# Nanobody substitutions against a Lutibacter ribonuclease P protein

Target, the ribonuclease P protein component from Lutibacter: MRSILGKEEKLKHRKLIEQLFKEGLRINSNGIQLVYLKIQHKGTFPIKVGFSVPKRIMKLAVDRNRLKRRMREVYRKNKHLFYKNISEQYIFMFIYTAKDELKYLEIEELILNLQLKFINKIEENEKKI

Starting binder, a 120-residue nanobody (VHH): QLQLQESGPGLVKPSETLSLTCTVSGGSVSASLVLWSWIRQPPGKGLEWIGHILEGGYTGYNPSLKNRVTISVDTSKNQFSLKLSSVTAADTAVYYCARKDYYSGDSYSRGQGTLVTVSS

Here is the predicted structure of the unmutated complex.
């Protein structure tokens, strides 16, 4: 079964991606990094998301595409956990940083750990009242 | 088998800092998806969440205590700690350290607790 995010959930705009890497905050989970930025974007979804596997880590395109699909599927199945806890719009990039090819369940643990860290950071920042 | 043991002084003077350490055995403070937590129970009252720390140093604190609380971890000793500054008699309670697995619902695996009395 193939898991695909809807097109309006995907982060594709070059200027937003550049701004994300310039201004975004970074959270690590020992093999996957999340870069995120609070920014208004068009659409009804709280989060626009992208996935990256650097060539220096995975030389073959087929391997990079397989890992991107695994990260995307994990996010798609768990995106409700990111959505329930935010009141503003964000852009995300998940970046693969592990030296080895991780299995689906290992990627799931790392992305869920990133979700926990993200919510923890957002609650800290949004509790200014 | 996970074991959590609180340690620290049982008596603290008003305006001073309450300092407790939790020693973890049967698991690692660096485990992912774990909220290493401090909770307390004042006499005759319910449990109150103080705060937690995640691997990588990410903390969350009870808003009512936020400006007085510091939670930290020492991975080399497999310990995490609580400091609560400027204590008053209202901070007298049984203090527990606890492990919460993020996806395990509302339950905690907690230590036996240690009574801390704030008294001049």
């Amino acid at each position: 079964m193939r898991s695909i995010l809807g097109k309006e959930e995907k982060l594709k705009h070059r200027k937003l991606i550049e701004q994300l890497f310039k201004e975004g905050l970074r959270i690590n989970s020992n093999g996957i990094q999340l870069v995120y930025l609070k920014i208004q974007h068009k659409g009804t979804f709280p989060i626009k998301v992208g996935f990256s596997v650097p060539k220096r880590i995975m030389k073959l395109a087929v391997d990079r595409n397989r890992l991107k699909r695994r990260m995307r599927e994990v996010y798609r199945k768990n995106k409700h956990l990111f959505y329930k806890n935010i009141s503003e719009q964000y852009i995300f990039m998940f970046i693969y940083t592990a030296k080895d090819e991780l299995k689906y369940l290992e990627i799931e643990e790392l992305i869920l750990n990133l979700q926990l860290k993200f919510i923890n950071k957002i609650e800290e920042n949004e509790k200014k009242i | 088998q996970l074991q959590l043991q609180e340690s620290g002084p049982g008596l603290v003077k008003p305006s001073e800092t309450l300092s407790l350490t939790c020693t973890v055995s049967g698991g690692s403070v660096s485990a992912s998806l774990v909220l290493w937590s401090w909770i307390r129970q004042p006499p005759g009252k319910g449990l109150e969440w103080i705060g937690h720390i995640l691997e990588g140093g990410y903390t969350g604190y009870n808003p009512s205590l936020k400006n007085r609380v510091t939670i930290s971890v020492d991975t080399s000793k497999n310990q995490f700690s609580l400091k609560l500054s400027s204590v008053t008699a209202a901070d007298t309670a049984v203090y527990y350290c606890a492990r919460k697995d993020y996806y395990s619902g509302d339950s905690y695996s907690r230590g036996q607790g240690t009574l801390v009395t704030v008294s001049s």

The site is mostly a helical stretch of the target from E109 to E124, bordered by L81 and a strand and loop spanning R26 to N30. It mixes hydrophobic side chains with amides and charged groups, and all three binder CDRs reach it. Numbering is sequential along each chain rather than by an antibody scheme.

However plausible, the structures and binding effects described here are computed, not measured. Each round makes substitutions in the template, meaning the best design so far.

## Round 1: E55L

E55L is predicted to be strongly destabilizing for binding. In CDR2, E55 hydrogen-bonds to target N113 and lies against target K117, with which it forms a salt bridge. Leucine offers neither charge nor hydrogen bonding, which may be why the variant has no reliable bound model. The starting design remains the template.

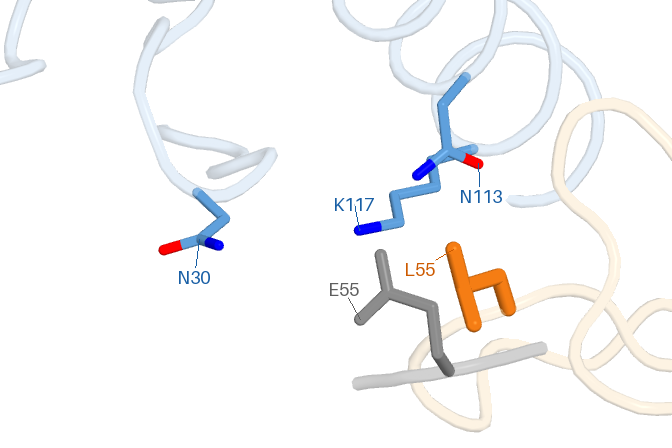
E55L beside target N30, N113 and K117, with the old side chain gray, the new one orange and target residues blue. Dashes in these pictures mark polar contacts in a single prediction; only those that persist from model to model count as bonds in the text.

## Round 2: L54T/G60S

With L54T/G60S, the complex is predicted to form far less readily. In CDR2, L54 rests on target L116 and K117, while G60 only grazes target N120. The variant cannot be placed with confidence. Shorter, more polar threonine may cover the target leucine poorly, though its effect cannot be separated from the serine's. Neither is kept.

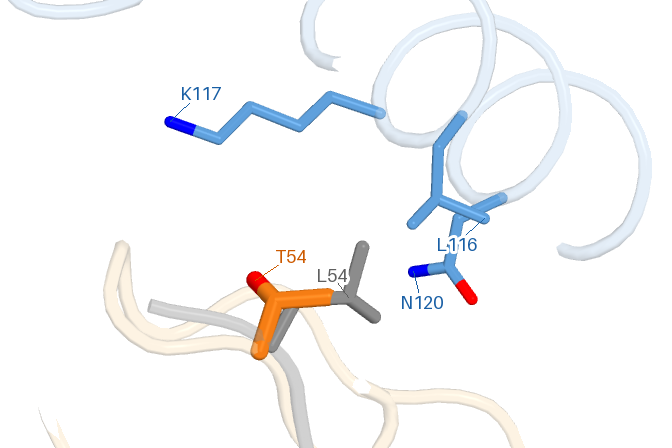
L54T overlaid on the template's pose, near target L116, K117 and N120.

## Round 3: E55S

For E55S, the computed binding verdict is strongly unfavorable. No dependable pose emerges. Serine can hydrogen-bond, but it is uncharged and probably too short to reproduce glutamate's links to target N113 and K117. Taken with E55L, this suggests that the position needs reach and negative charge, and E55 stays.

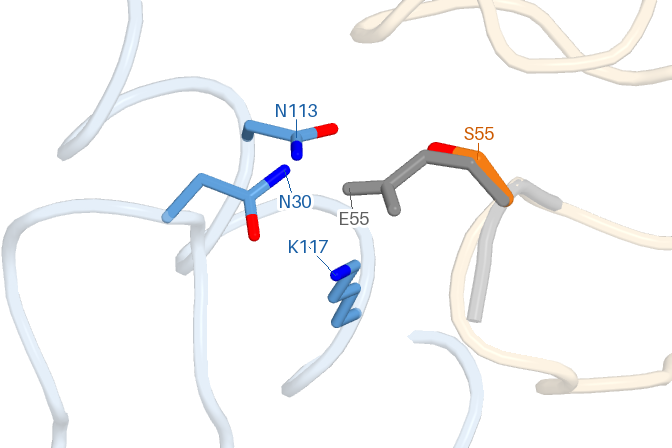
E55S overlaid on the template's pose, near target N30, N113 and K117.

## Round 4: G60L

Judged against the template, G60L has far better predicted binding. Where glycine hardly reaches target N120, leucine packs against target E123 and E124. Elsewhere, binder L35 gains contact with target L116.

Glutamates have nonpolar carbons beneath their charged tips, and leucine plausibly uses these to extend the interface along the helix. The G60L variant becomes the template.

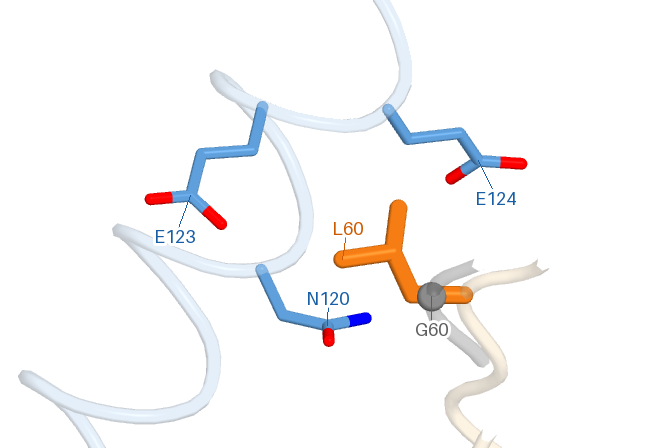
G60L with target N120, E123 and E124.

## Round 5: S32G/Y102W

Computationally, the binder carrying S32G/Y102W binds less well than the template. In the current template, S32 of CDR1 hydrogen-bonds to target E109 and sits against target N113; glycine retains only a faint contact with the latter. In CDR3, W102 keeps tyrosine's packing against target L116 and adds a hydrogen bond to target Q115.

The loss in CDR1 may outweigh that gain, although the bulkier ring could carry its own cost. The pair is dropped.

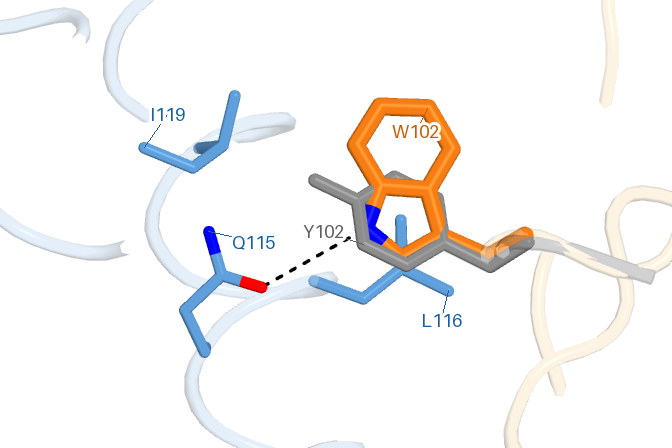
Y102W with target Q115, L116 and I119.

## Round 6: L33Y/Y58F

Our model suggests that L33Y/Y58F greatly hinders recognition of the target. L33 in CDR1 nestles against target L112 and N113, with a backbone hydrogen bond to the latter. Y58 in CDR2 lies on target I27 and K117.

The variant has no trustworthy pose. A larger side chain at 33, the missing hydroxyl at 58, or both could be responsible. The template stands.

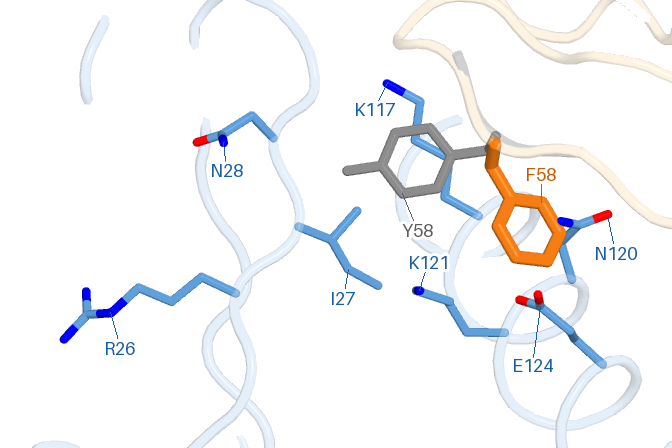
Y58F overlaid on the template's pose, among target residues including I27, K117 and N120.

## Round 7: S32R/Y102F

S32R/Y102F is expected to destabilize binding severely. It replaces the small serine that bonds to target E109 with a long cation, and removes the hydroxyl from the ring lying on target L116. The variant's placement is uncertain, and the old contacts do not explain so large a loss. The template is unchanged.

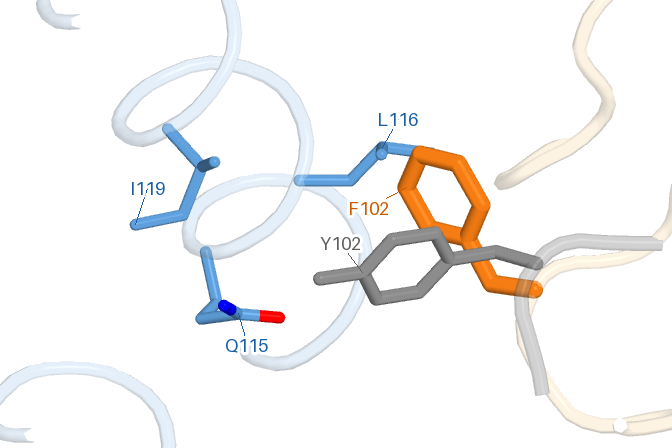
Y102F overlaid on the template's pose, near target Q115, L116 and I119.

## Round 8: A31S/L60S

After A31S/L60S, the modelled complex forms far less readily. Position 31 in CDR1 makes no steady target contact as either residue. At 60, serine gives up leucine's packing against target E123 and E124 and merely brushes target N120 and E123. Binder E55 gains packing against target K117, evidently without compensating.

Losing the leucine is the likelier cause, in line with round 4. The template keeps A31 and L60.

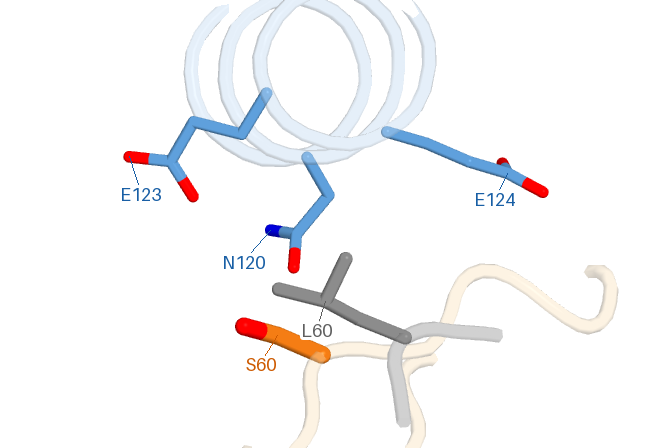
L60S with target N120, E123 and E124.

## Round 9: V34N/H52L

The predicted verdict on V34N/H52L is strongly unfavorable for binding. V34 in CDR1 only skims target L116, whereas H52 in CDR2 hydrogen-bonds to target N120. Leucine's side chain cannot make that bond, and a polar asparagine at 34 might unsettle CDR1. Without a convincing pose, both explanations remain open. Neither substitution is retained.

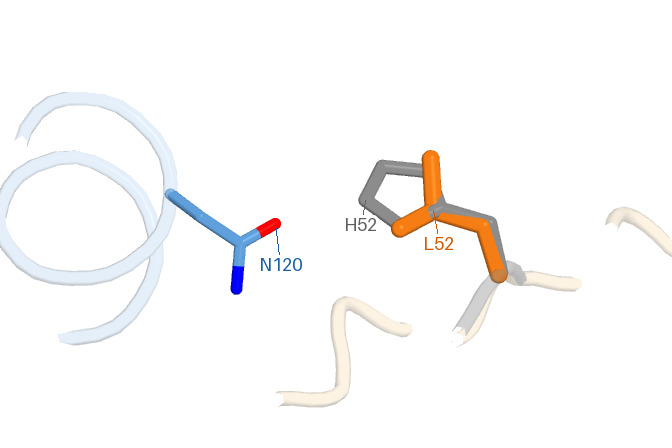
H52L overlaid on the template's pose, beside target N120.

## Round 10: L54G/L60N

Set against the template, L54G/L60N is judged far worse in predicted binding. Both CDR2 leucines provide packing, L54 against target L116 and K117, and L60 against target E123 and E124. Glycine removes one side chain and asparagine makes the other polar, so lost hydrophobic contact is a reasonable inference. The variant finds no clear binding position and is set aside.

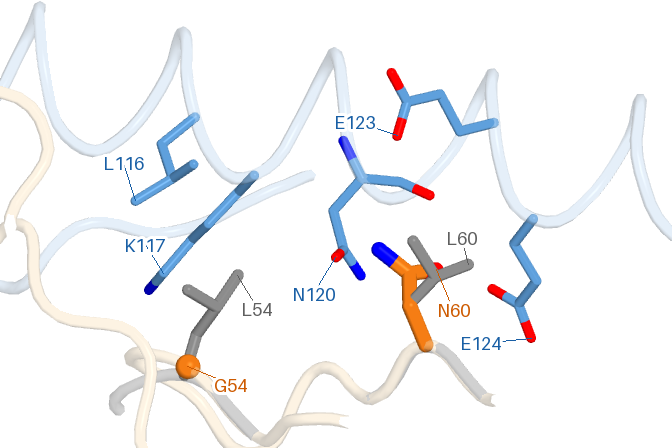
L54G/L60N overlaid on the template's pose, with target L116, K117, N120, E123 and E124.

## Round 11: L54T/Y102W

In the calculations, the binder carrying L54T/Y102W binds much less favorably than the template. Binder L54 and Y102 both contact target L116, so shrinking one while enlarging the other may spoil the fit around it. No reliable pose is available to check this. Each substitution has appeared in another unfavorable pair, but neither has been isolated, and neither is carried forward.

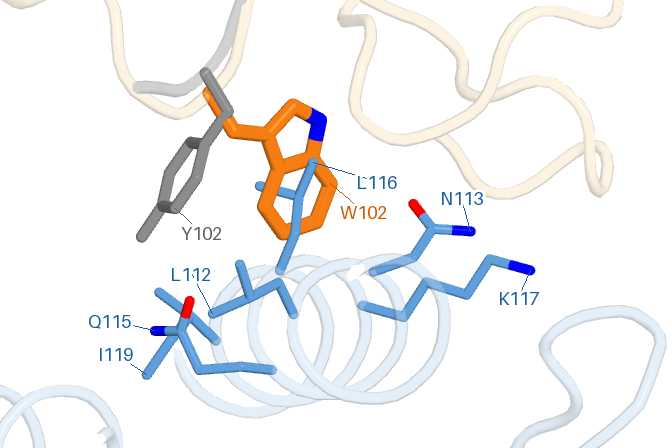
Y102W overlaid on the template's pose, among target residues including Q115, L116 and I119.

## Round 12: L33R/Y103N

Modelling suggests that L33R/Y103N sharply impairs recognition. In CDR3, Y103 lies against target L112 and hydrogen-bonds to its backbone and to target Q115. Binder L33 covers the same target leucine. A charged arginine and a short asparagine would probably suit this hydrophobic spot poorly, though the variant cannot be positioned reliably. The template is retained.

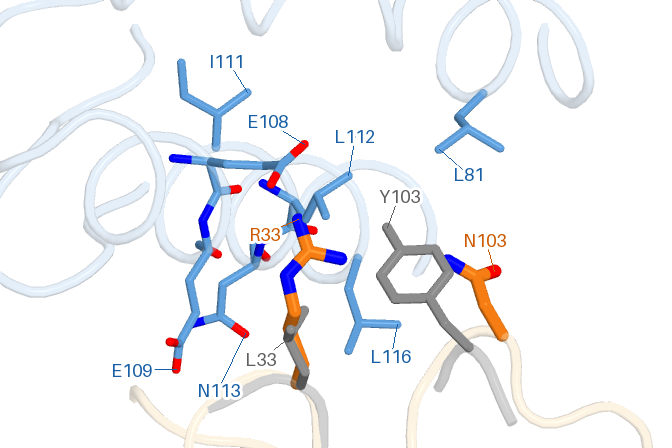
L33R/Y103N overlaid on the template's pose, among target residues including L81, L112 and N113.

## Round 13: L33Y

L33Y alone is predicted to destabilize binding greatly. Tyrosine still packs against target L112 and N113, and it also reaches target E109, hydrogen-bonding to its backbone. However, the backbone hydrogen bond from binder position 33 to target N113 disappears, as does the bond from binder S32 to target E109.

The larger ring seems to shift CDR1, gaining contacts at the expense of more useful ones. This substitution could also account for round 6, leaving the effect of Y58F unknown. L33 stays.

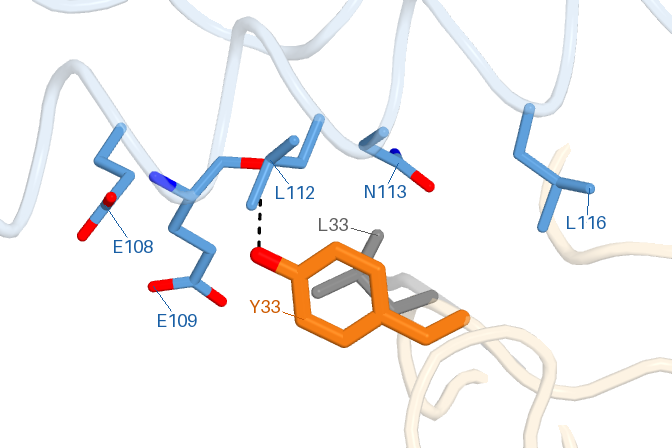
L33Y with target E108, E109, L112, N113 and L116.

## Round 14: L54Y/Y58T

With L54Y/Y58T, the complex is expected to form much less readily. Tyrosine at 54 may crowd target L116 and K117, while threonine at 58 probably cannot span target I27 and K117 as the ring does. The bound arrangement is too uncertain to tell which matters more, and both are discarded.

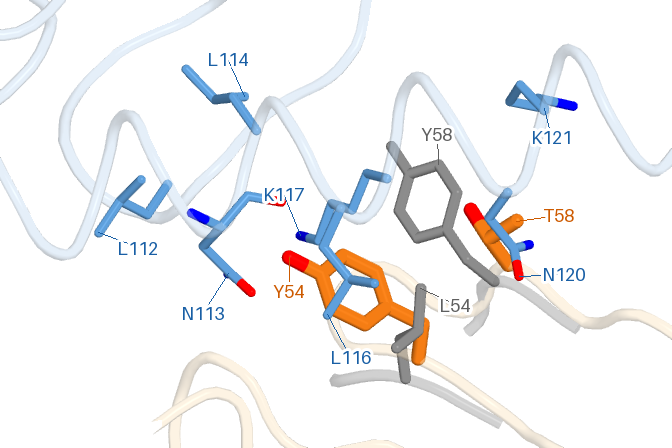
L54Y/Y58T overlaid on the template's pose, among target residues including L116, K117 and N120.

## Round 15: H52A/Y58R

For H52A/Y58R, the modelled binding verdict is heavily unfavorable. Alanine removes the group that hydrogen-bonds to target N120, and arginine would bring positive charge close to target K117. Either could hurt, but no credible pose supports a choice between them. The template keeps H52 and Y58.

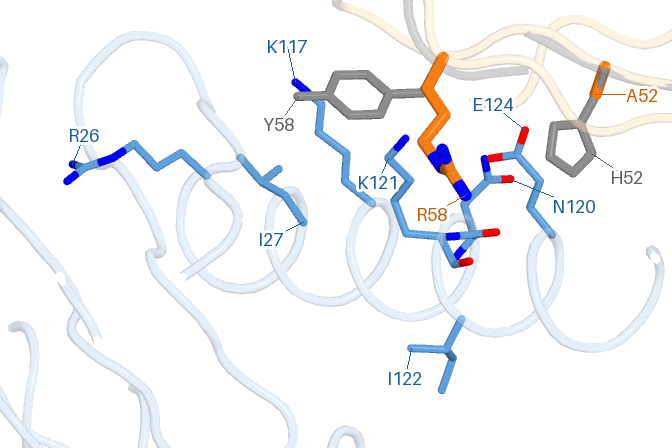
H52A/Y58R overlaid on the template's pose, among target residues including I27, K117 and N120.

## Round 16: S32R/L54I

Compared with the template, S32R/L54I is judged better in predicted binding. R32 exchanges serine's hydrogen bond to target E109 for a salt bridge and lies along target E109, L110 and N113. I54 preserves leucine's contacts with target L116 and K117 and also reaches target N120.

Charge pairing and a reshaped hydrophobic side chain are both plausible contributors, but neither is tested alone. S32R also belongs to the unfavorable pair in round 7, so the accompanying substitution appears to matter. Both substitutions are carried forward.

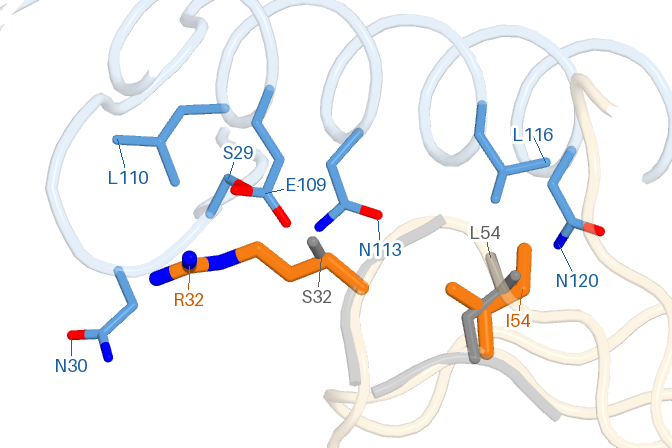
S32R/L54I among target residues including E109, L110, N113, L116 and N120.

## The resulting design: S32R/L54I/G60L

The highest-ranked design carries S32R/L54I/G60L. It is predicted to bind far better than the start, and its interface is modelled with confidence.

Final sequence: QLQLQESGPGLVKPSETLSLTCTVSGGSVSARLVLWSWIRQPPGKGLEWIGHIIEGGYTLYNPSLKNRVTISVDTSKNQFSLKLSSVTAADTAVYYCARKDYYSGDSYSRGQGTLVTVSS

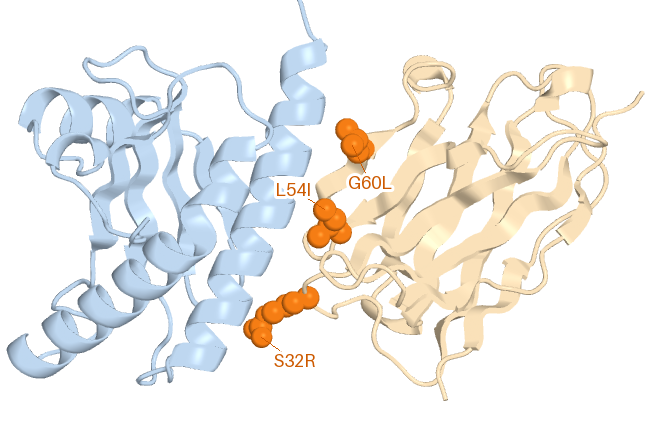
The whole final complex, with the target pale blue, the binder pale orange and the S32R/L54I/G60L side chains as orange spheres.

## What this target wants from a binder

The predictions favor hydrophobic cover over target L112 and L116. Binder L33 and Y103 cover the former, with Y103 also touching target L81 and bonding to target Q115. Binder L35, I54 and Y102 surround the latter. Medium aliphatic side chains appear to fit best at 33 and 54: leucine at the first, and leucine or isoleucine at the second.

Around this core, they favor matched polar partners. Glutamate at 55, facing target K117 and N113, has direct support from single substitutions. Binder H52 and the backbone of T59 bond to target N120, while Y58 spans target I27 and K117. The case for keeping H52 and the tyrosines at 58, 102 and 103 rests on paired substitutions only.

At the ends of the site, the models favor side chains long enough to reach the target's glutamates. Leucine at 60 is the clearest individual gain, and arginine at 32 is favored in combination with I54. The predictions argue against removing the charge at 55, placing tyrosine at 33, or leaving glycine at 60. With less certainty, they also discourage small or polar residues at 54 and 60, and an aromatic ring at 54.